# Fitting a minibinder to a DUF1465 family protein

How do you grip a surface that is partly oily and partly at home in water? The helices at this site mix leucines, valines and alanines with hydroxyl groups and charged side chains. A binder gains by covering nonpolar surface, but it pays for any polar group that it strips of water and leaves without a partner.

Our target is a DUF1465 family protein from a Geminicoccaceae bacterium, possibly just one domain of it: MSVVPLGSHGPSRRRSLLDMLLDEAVELAEAVRDYISERIPQDVNAVNAVDRLRESAEISRITSRVSFSVAWLLSRRAVLAGEISHEESLDDAYRLGGTGICDVEGDLPSTAPSRFLGLSQRSHSLYTRIARLDRDLDGRAGPLPG

We start from a 74-residue minibinder, largely two helices, which the prediction cannot place on the target with confidence: MKKKKKDFKKEEVDDAVKLLKELIDDFEEIFEEIIEIFAKNGDDNGSSSDVKKIKEQVKKAFKKMKKFFKKIAK

Predicted complex (target, then binder):
């Protein structure tokens, strides 16, 4: 199976899990920003106010998931770069935020736009994986490998 | 050696922080606008309670996130 390009197998410097997750998180953040920027506000007579509120709540959840994920990943890279110590990085300021909103599964109807459903699913998957890594920090003597 | 490492990392951090600040600001504007519309035209009891809860949760998350970004972007 020739799915691996020449460059990805060559050097001994492979992309780390943190690097891959950060690329995923930034790419997702850009997709979310693009989605929001293309969204047209609707306020006339509030005909679909409840549906708009559900959408806004989910956008809030998606945005929070991605933002806390990127912030967490940047802090872990700062540890590997020696800019903060592993011990410092366990402080609440560097831990994964968003408990109570980001860890809740989205509540979108199956008729929601597929692009929006995709952003909801991708952000939930990303946040959940990072939450597991964050919980694993408590059991480690040193930083996550780069 | 140290200079190279810091410069590369600082640029990536600055770019990511800028992107997230833009995203958060855009969403805050949209969310406040929709909340205001719903409060003006919507049902009072059940929907209003859920809206307030969501709004407070989102505000809390954004405040904590902004504090974190100030720390790593300095």
């Amino acid at each position: 199976m020739s799915v691996v390009p020449l460059g990805s197998h060559g050097p001994s410097r492979r992309r780390s899990l943190l690097d891959m997750l950060l690329d995923e998180a930034v790419e997702l953040a850009e997709a979310v920003r693009d989605y929001i920027s293309e969204r047209i506000p609707q306020d006339v007579n509030a005909v679909n106010a409840v549906d708009r509120l559900r959408e806004s709540a989910e956008i809030s959840r998606i945005t929070s998931r991605v933002s806390f994920s990127v912030a967490w990943l940047l802090s872990r890279r700062a540890v590997l770069a020696g800019e903060i110590s592993h011990e410092e990085s366990l402080d609440d300021a560097y831990r994964l935020g968003g408990t109570g909103i980001c860890d809740v599964e989205g509540d979108l109807p199956s008729t929601a736009p597929s692009r929006f459903l995709g952003l909801s699913q991708r952000s939930h998957s990303l946040y959940t994986r990072i939450a597991r890594l964050d919980r694993d920090l408590d059991g480690r003597a040193g930083p996550l490998p780069g | 050696m140290k200079k190279k490492k810091k410069d590369f990392k600082k640029e990536e951090v600055d770019d990511a922080v800028k992107l997230l600040k833009e995203l958060i600001d855009d969403f805050e504007e949209i969310f406040e606008e929709i909340i205001e519309i719903f409060a003006k035209n919507g049902d009072d009891n059940g929907s209003s309670s859920d809206v307030k809860k969501i709004k407070e949760q989102v505000k809390k998350a954004f405040k904590k996130m902004k504090k974190f970004f100030k720390k790593i972007a300095k």

Every structure and every effect of a sequence change here comes from computation, and none is measured. Each candidate is built from the current lead, the best design so far, and compared with it. Edited positions always belong to the binder.

## L to F at position 19

Our opening candidate changes L to F at position 19, and predicted affinity decreases. This puts an aromatic ring on the first helix, but neither version docks convincingly, so we have no contacts to explain the drop.

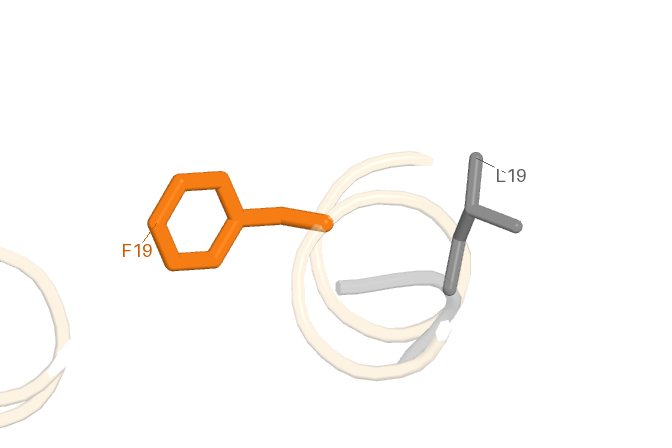
L to F at position 19, with the old binder laid onto the new pose and no target residue near enough to draw; close-ups show old side chains in gray, new ones in orange and target residues in blue. Dashes in these pictures mark polar contacts in a single prediction; only those that persist from model to model count as bonds in the text.

## I to Q at position 34, V to S at position 58

With I to Q at position 34 and V to S at position 58, predicted affinity holds about steady. Each helix trades a branched hydrophobic side chain for a neutral polar one, and the binder's placement remains uncertain.

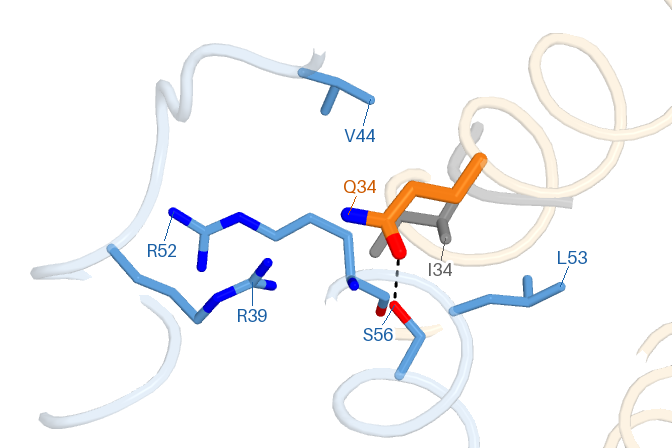
I to Q at position 34, with the target's R39, V44, R52, L53 and S56.

## E to I at position 22, N to K at position 41

Pair E to I at position 22 with N to K at position 41, and predicted affinity decreases. Both edits make the first helix more positive, though without a reliable complex we cannot tie the loss to charge.

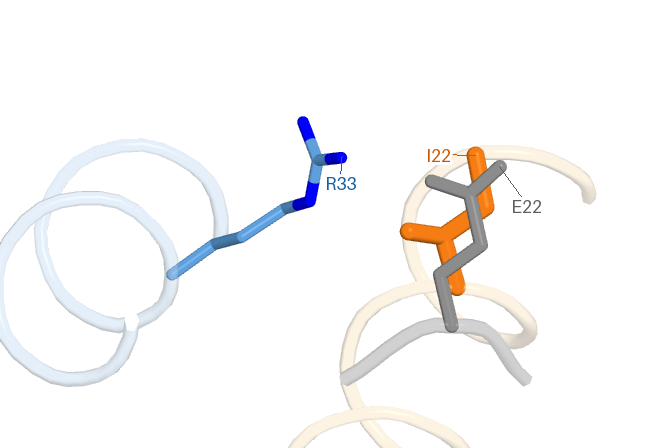
E to I at position 22, with the target's R33.

## I to R at position 37

Changing I to R at position 37 also decreases predicted affinity. A positive charge might be unwelcome at a site with several arginines of its own, but that is a guess while the binder has no settled position.

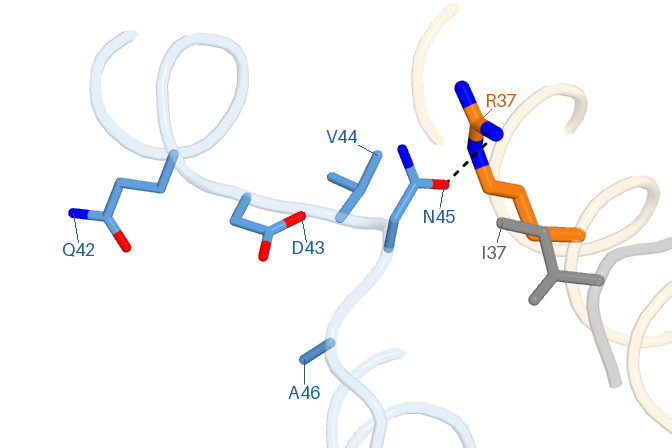
I to R at position 37, with target residues Q42 through A46.

## K to Y at position 6, I to N at position 24

Next come K to Y at position 6 and I to N at position 24, which leave predicted affinity essentially unchanged. A ring in the opening loop and an amide on the first helix yield no dependable interface.

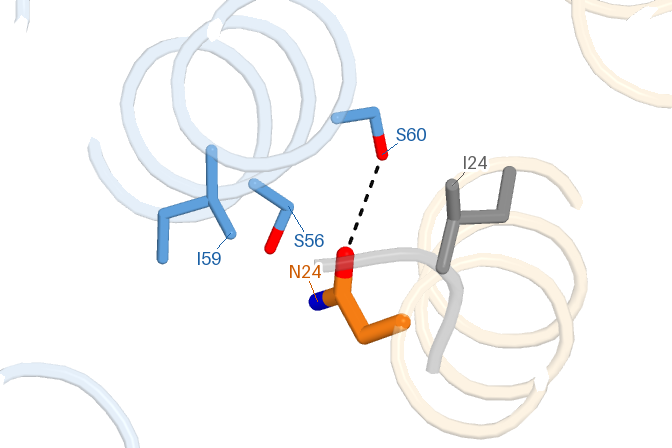
I to N at position 24, with the old binder laid onto the new pose and the target's S56, I59 and S60.

## K to I at position 71

For K to I at position 71, predicted affinity decreases. The second helix loses a charge near its end, and the structures are too uncertain to say why that matters. The starting design is still the current lead.

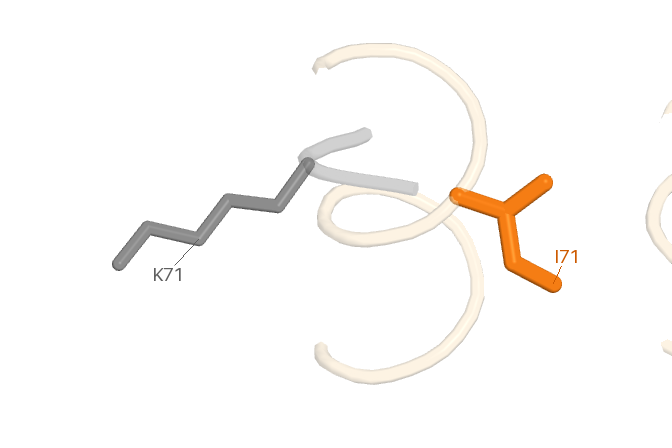
K to I at position 71, with the old binder laid onto the new pose and no target residue within drawing range.

## K to L at position 3, I to D at position 34, N to E at position 41

This candidate combines K to L at position 3, I to D at position 34 and N to E at position 41. Predicted affinity increases, and it becomes the current lead.

Now we have an interface to read. The binder's D34 forms salt bridges with the target's R39 and R52, hydrogen-bonds to S56, and rests against R52 and S56. The binder's E41 lies against the target's A49, while its L3 finds no lasting partner. A carboxylate between arginines is an appealing explanation, but the three edits arrive together, so none can take the credit.

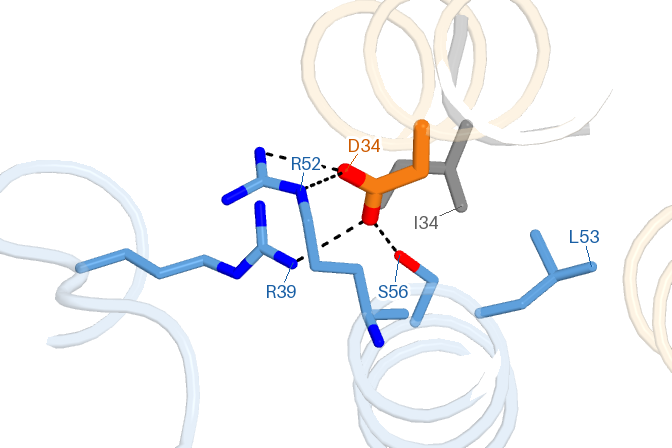
I to D at position 34, with the target's R39, R52, L53 and S56.

## L to F at position 19, D to Y at position 34

When L to F at position 19 is joined by D to Y at position 34, predicted affinity decreases sharply. In the current lead, L19 fits against the target's A29, E30 and R33, and D34 pairs with the arginines. The candidate no longer docks reliably. Tyrosine cannot replace those salt bridges, but F19 is also unfavorable alone in the starting design, so both edits are suspects.

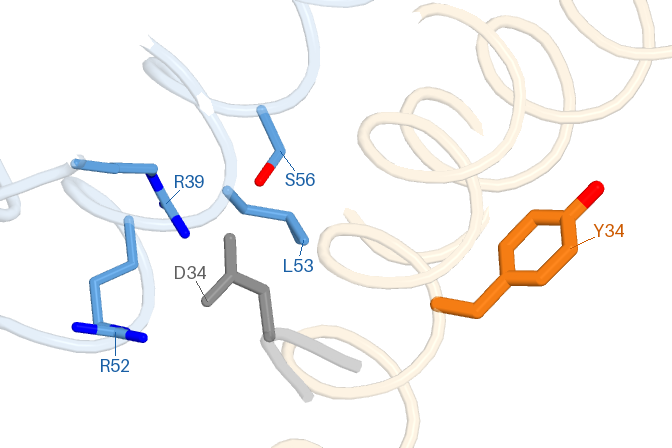
D to Y at position 34, with the variant laid onto the earlier design's pose and the target's R39, R52, L53 and S56.

## F to W at position 8, L to M at position 20

Take F to W at position 8 with L to M at position 20: predicted affinity increases, and both edits go forward.

In the binder's opening loop, F8 only grazes the target's R77. W8 spreads across the target's D19, L22, V26, L74 and R77, with a hydrogen bond to D23 and a backbone hydrogen bond to R77. Tryptophan offers a broader ring and an NH donor, which seems to suit a nonpolar patch with an acidic edge.

On the first helix, flexible M20 keeps leucine's contacts with the target's S67 and V70 and adds A29 and V66. The whole binder also shifts, bringing its F27 against the target's S56 and its D7 near the like-charged D19 of the target. The gain may have several sources.

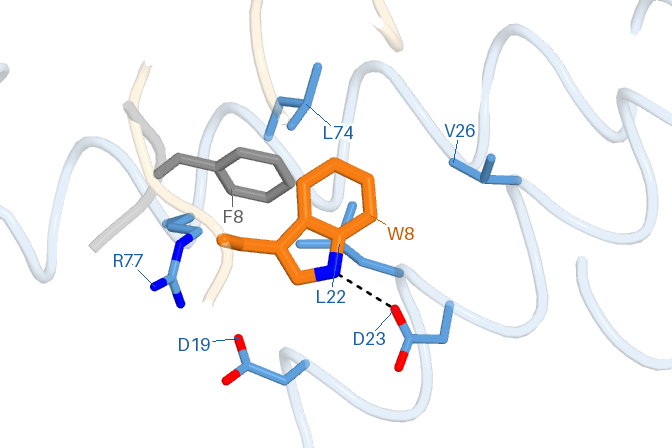
F to W at position 8, with the target's D19, L22, D23, V26, L74 and R77.

## K to R at position 74

Swapping K to R at position 74 makes little difference to predicted affinity. Both residues are positive, and neither engages the target consistently from the binder's tail. We keep the lysine.

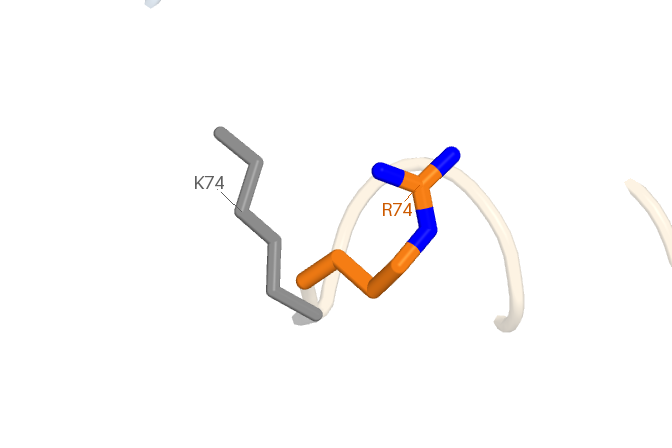
K to R at position 74, with no target residue close enough to show.

## L to E at position 23, E to N at position 41, F to H at position 69

Here we have L to E at position 23, E to N at position 41 and F to H at position 69, and predicted affinity decreases steeply.

In the current lead, L23 nestles against the target's A29, R33 and T63, E41 touches A49, and F69 covers V70 and A71. After the edits, the prediction cannot settle on an arrangement. Making two hydrophobic contact residues polar is a plausible cause, though we cannot separate it from the loss of the glutamate.

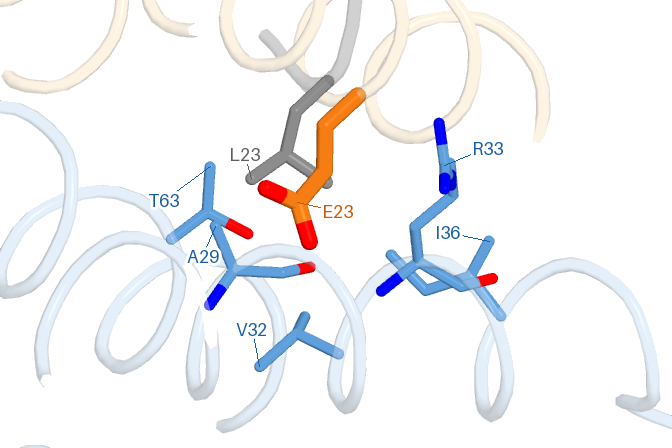
L to E at position 23, with the target's A29, V32, R33, I36 and T63.

## I to D at position 37, I to L at position 54

With I to D at position 37 and I to L at position 54, predicted affinity increases, giving us a new current lead.

The binder's I37 merely brushes the target's A46, A49 and R52, whereas D37 makes a salt bridge with R52. That fits the earlier decrease with arginine here, and suggests that the position prefers negative charge. On the second helix, however, L54 also turns a glancing contact with the target's A57 into real packing, so either edit may contribute.

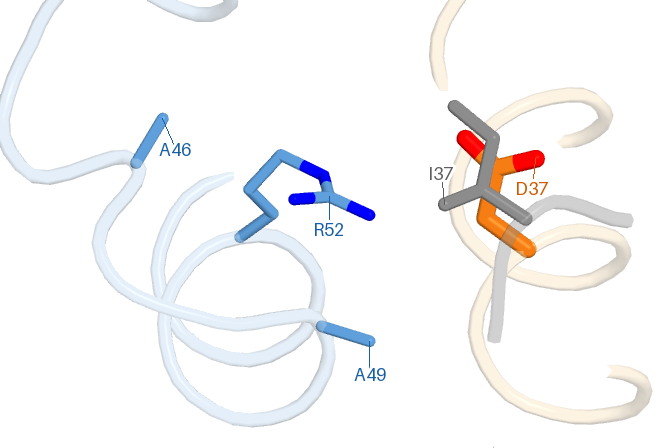
I to D at position 37, with the target's A46, A49 and R52.

## V to I at position 58, F to V at position 69

Two edits on the second helix, V to I at position 58 and F to V at position 69, bring a large decrease in predicted affinity.

I58 meets the target's S60 just as valine does. V69, though, loses the ring's hold on the target's V70 and A71 and gains nothing in its place. Elsewhere, some packing by the binder's M20, F27 and F31 disappears. Position 69 probably needs reach as well as hydrophobicity, although the edit is not tested alone.

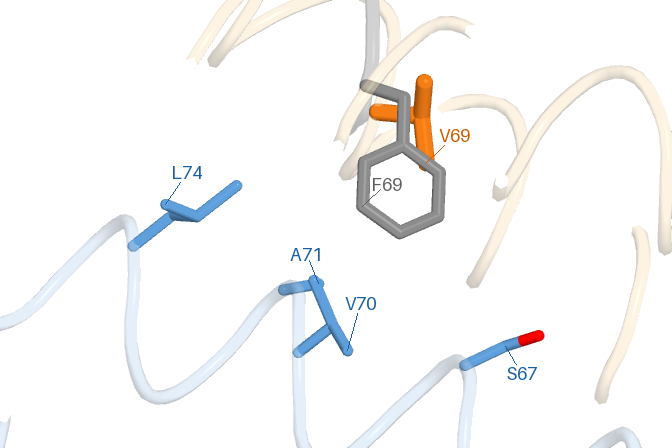
F to V at position 69, with the target's S67, V70, A71 and L74.

## E to H at position 41, M to W at position 65

Combining E to H at position 41 with M to W at position 65 decreases predicted affinity.

H41 leaves the target's A49 for V44 and N45. W65 keeps methionine's contacts with the target's S67 and F68 and even adds a hydrogen bond to the S67 backbone. Meanwhile, the binder's W8 loses the target's L74, and its L19 loses R33. The missing acid or the added bulk could be responsible; the contacts do not decide it.

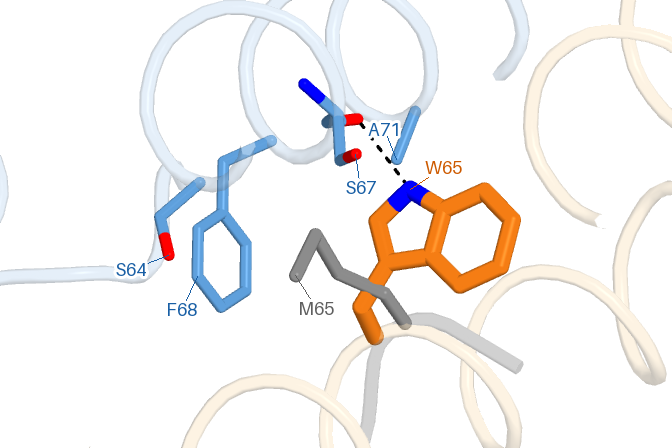
M to W at position 65, with the target's S64, S67, F68 and A71.

## D to I at position 7

After D to I at position 7, predicted affinity stays about level. The edit removes a negative charge near the target's D19 and adds packing with its L80 and A81. But the neighboring binder residue W8 loses its contact with D19 and its hydrogen bond to D23, so the effects may cancel. D7 stays.

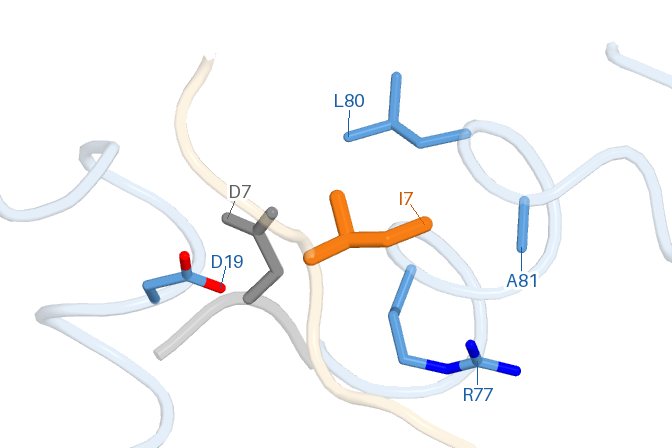
D to I at position 7, with the old binder laid onto the new pose and the target's D19, R77, L80 and A81.

## F to N at position 27

A lone edit, F to N at position 27, increases predicted affinity and is carried forward.

Midway along the first helix, F27 sits against the target's I36, S56, I59 and S60. N27 lets go of S56, keeps the others and adds T63. It also hydrogen-bonds to the side chains of S60 and T63 and to the S60 backbone. The likely lesson is that the ring covers hydroxyl groups without satisfying them, while a compact amide can both donate and accept hydrogen bonds. This time we can credit a single edit.

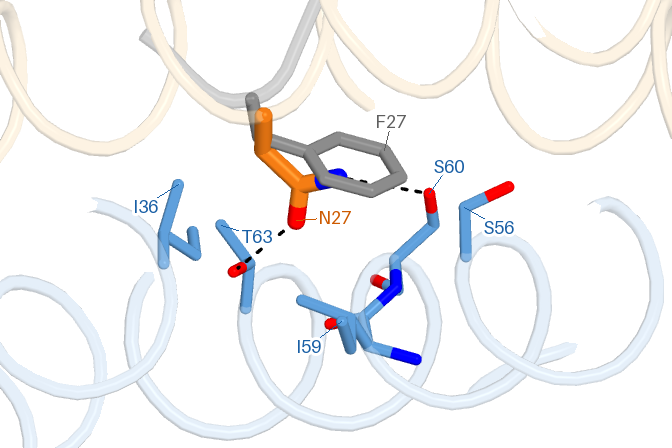
F to N at position 27, with the target's I36, S56, I59, S60 and T63.

## I to N at position 30, D to F at position 34, F to Y at position 68

Now consider I to N at position 30, D to F at position 34 and F to Y at position 68. Predicted affinity decreases by a wide margin.

The binder's I30 lies against the target's I36, R39 and S56, but N30 makes no stable contact. F34 touches the target's L53 and S56 yet gives up aspartate's salt bridge with R39 and hydrogen bond to S56. Y68 keeps the target's A71, reaches A93 and Y94, and hydrogen-bonds to the backbone of Y94 and R95. The binder moves as a whole, and the losses on its first helix appear to outweigh these gains.

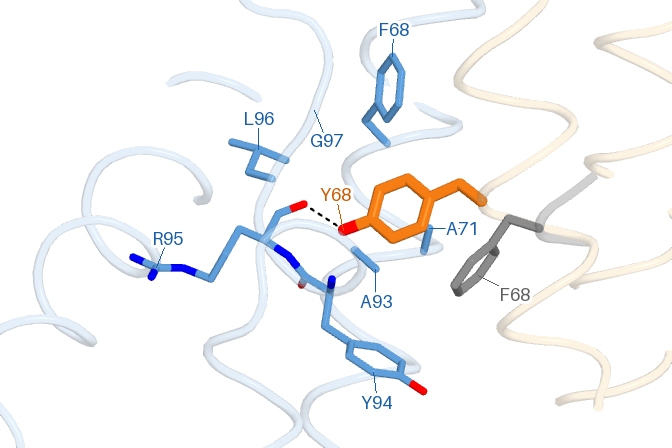
F to Y at binder position 68, with the target's F68, A71 and residues A93 through G97.

## F to Y at position 38, A to I at position 61

Enlarging two side chains, F to Y at position 38 and A to I at position 61, barely moves predicted affinity. Y38 retains the target's V50 and L53 and adds A49. I61 retains the target's F68 and adds I101, which the binder's V58 loses. The extra bulk seems tolerated without being useful, and we keep the current lead.

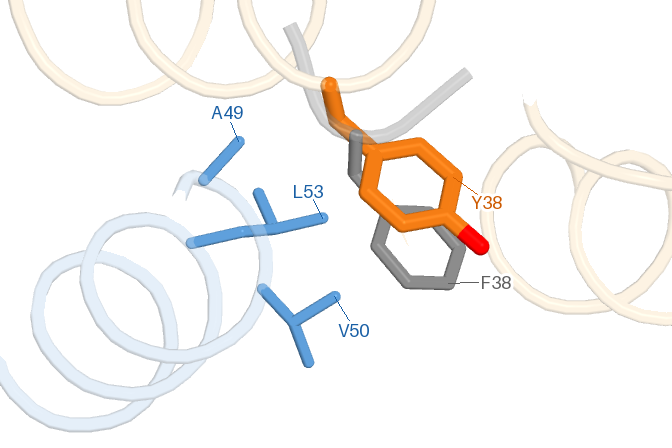
F to Y at position 38, with the target's A49, V50 and L53.

## N to H at position 27, F to I at position 31, E to Y at position 41

For N to H at position 27, F to I at position 31 and E to Y at position 41, the decrease in predicted affinity is large.

H27 still hydrogen-bonds to the target's S60 and picks up the S56 backbone, but loses I36 and T63. I31 keeps only the target's S56, where phenylalanine also covers L53 and A57. Y41 moves from the target's A49 to V44, N45 and A46, and the binder's D37 loses its salt bridge with R52. Several neighboring interactions fail together, so we cannot single out one edit.

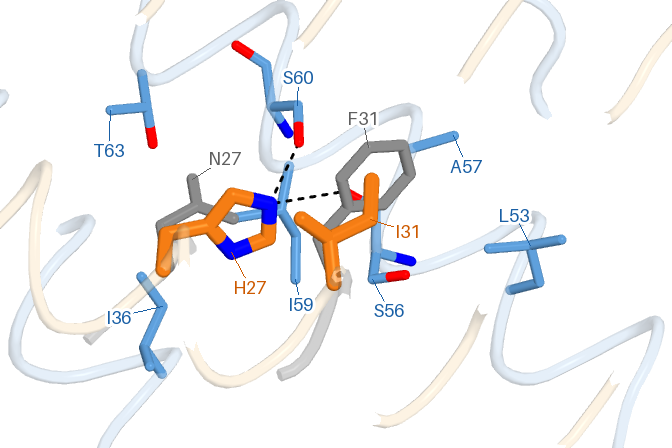
N to H at position 27 and F to I at position 31, with the target's I36, L53, S56, A57, I59, S60 and T63.

## What this target wants from a binder

The best design overall is the candidate that introduces N27, and it carries L3, W8, M20, D34, D37, E41 and L54 from earlier edits. Its interface is confidently modelled, and its predicted affinity is far above that of the start.

Its sequence is: MKLKKKDWKKEEVDDAVKLMKELIDDNEEIFEEDIEDFAKEGDDNGSSSDVKKLKEQVKKAFKKMKKFFKKIAK

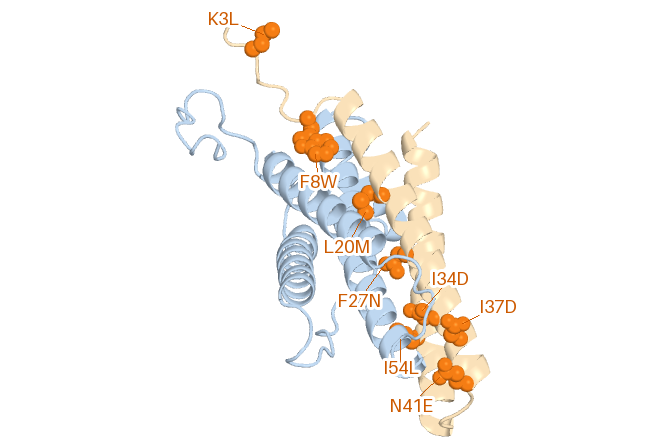
The whole final complex, with the target in pale blue, the binder in pale orange and side chains that differ from the start as orange spheres.

The predictions favor a first helix whose chemistry changes along its length. At one end, aspartates at binder positions 34 and 37 meet the target's R39 and R52. Glutamate is favored at 41, though its only modelled contact is with A49 and it is never edited alone. In the middle, a small amide at 27 pairs with the target's S60 and T63, the clearest single gain. Farther back, binder E22 forms a salt bridge with the target's R33.

Around these polar contacts, the predictions favor nonpolar side chains that reach their partners. Tryptophan at binder position 8 covers the target's L22 and V26 while bonding to D23. Aliphatic residues at 19, 20, 23 and 30, with phenylalanines at 31 and 38, fill out the first helix. On the second, L54, M65 and F69 meet the target's A57, F68 and V70, respectively.

The predictions argue against aromatic rings at binder positions 19, 27 and 34, positive charge at 37, polar residues at 23 and 30, and smaller side chains at 31 and 69. Most of these warnings rest on combined edits, so treat them as tendencies. Overall, the models favor giving the target's arginines and hydroxyls a partner while keeping the nonpolar surface between them covered.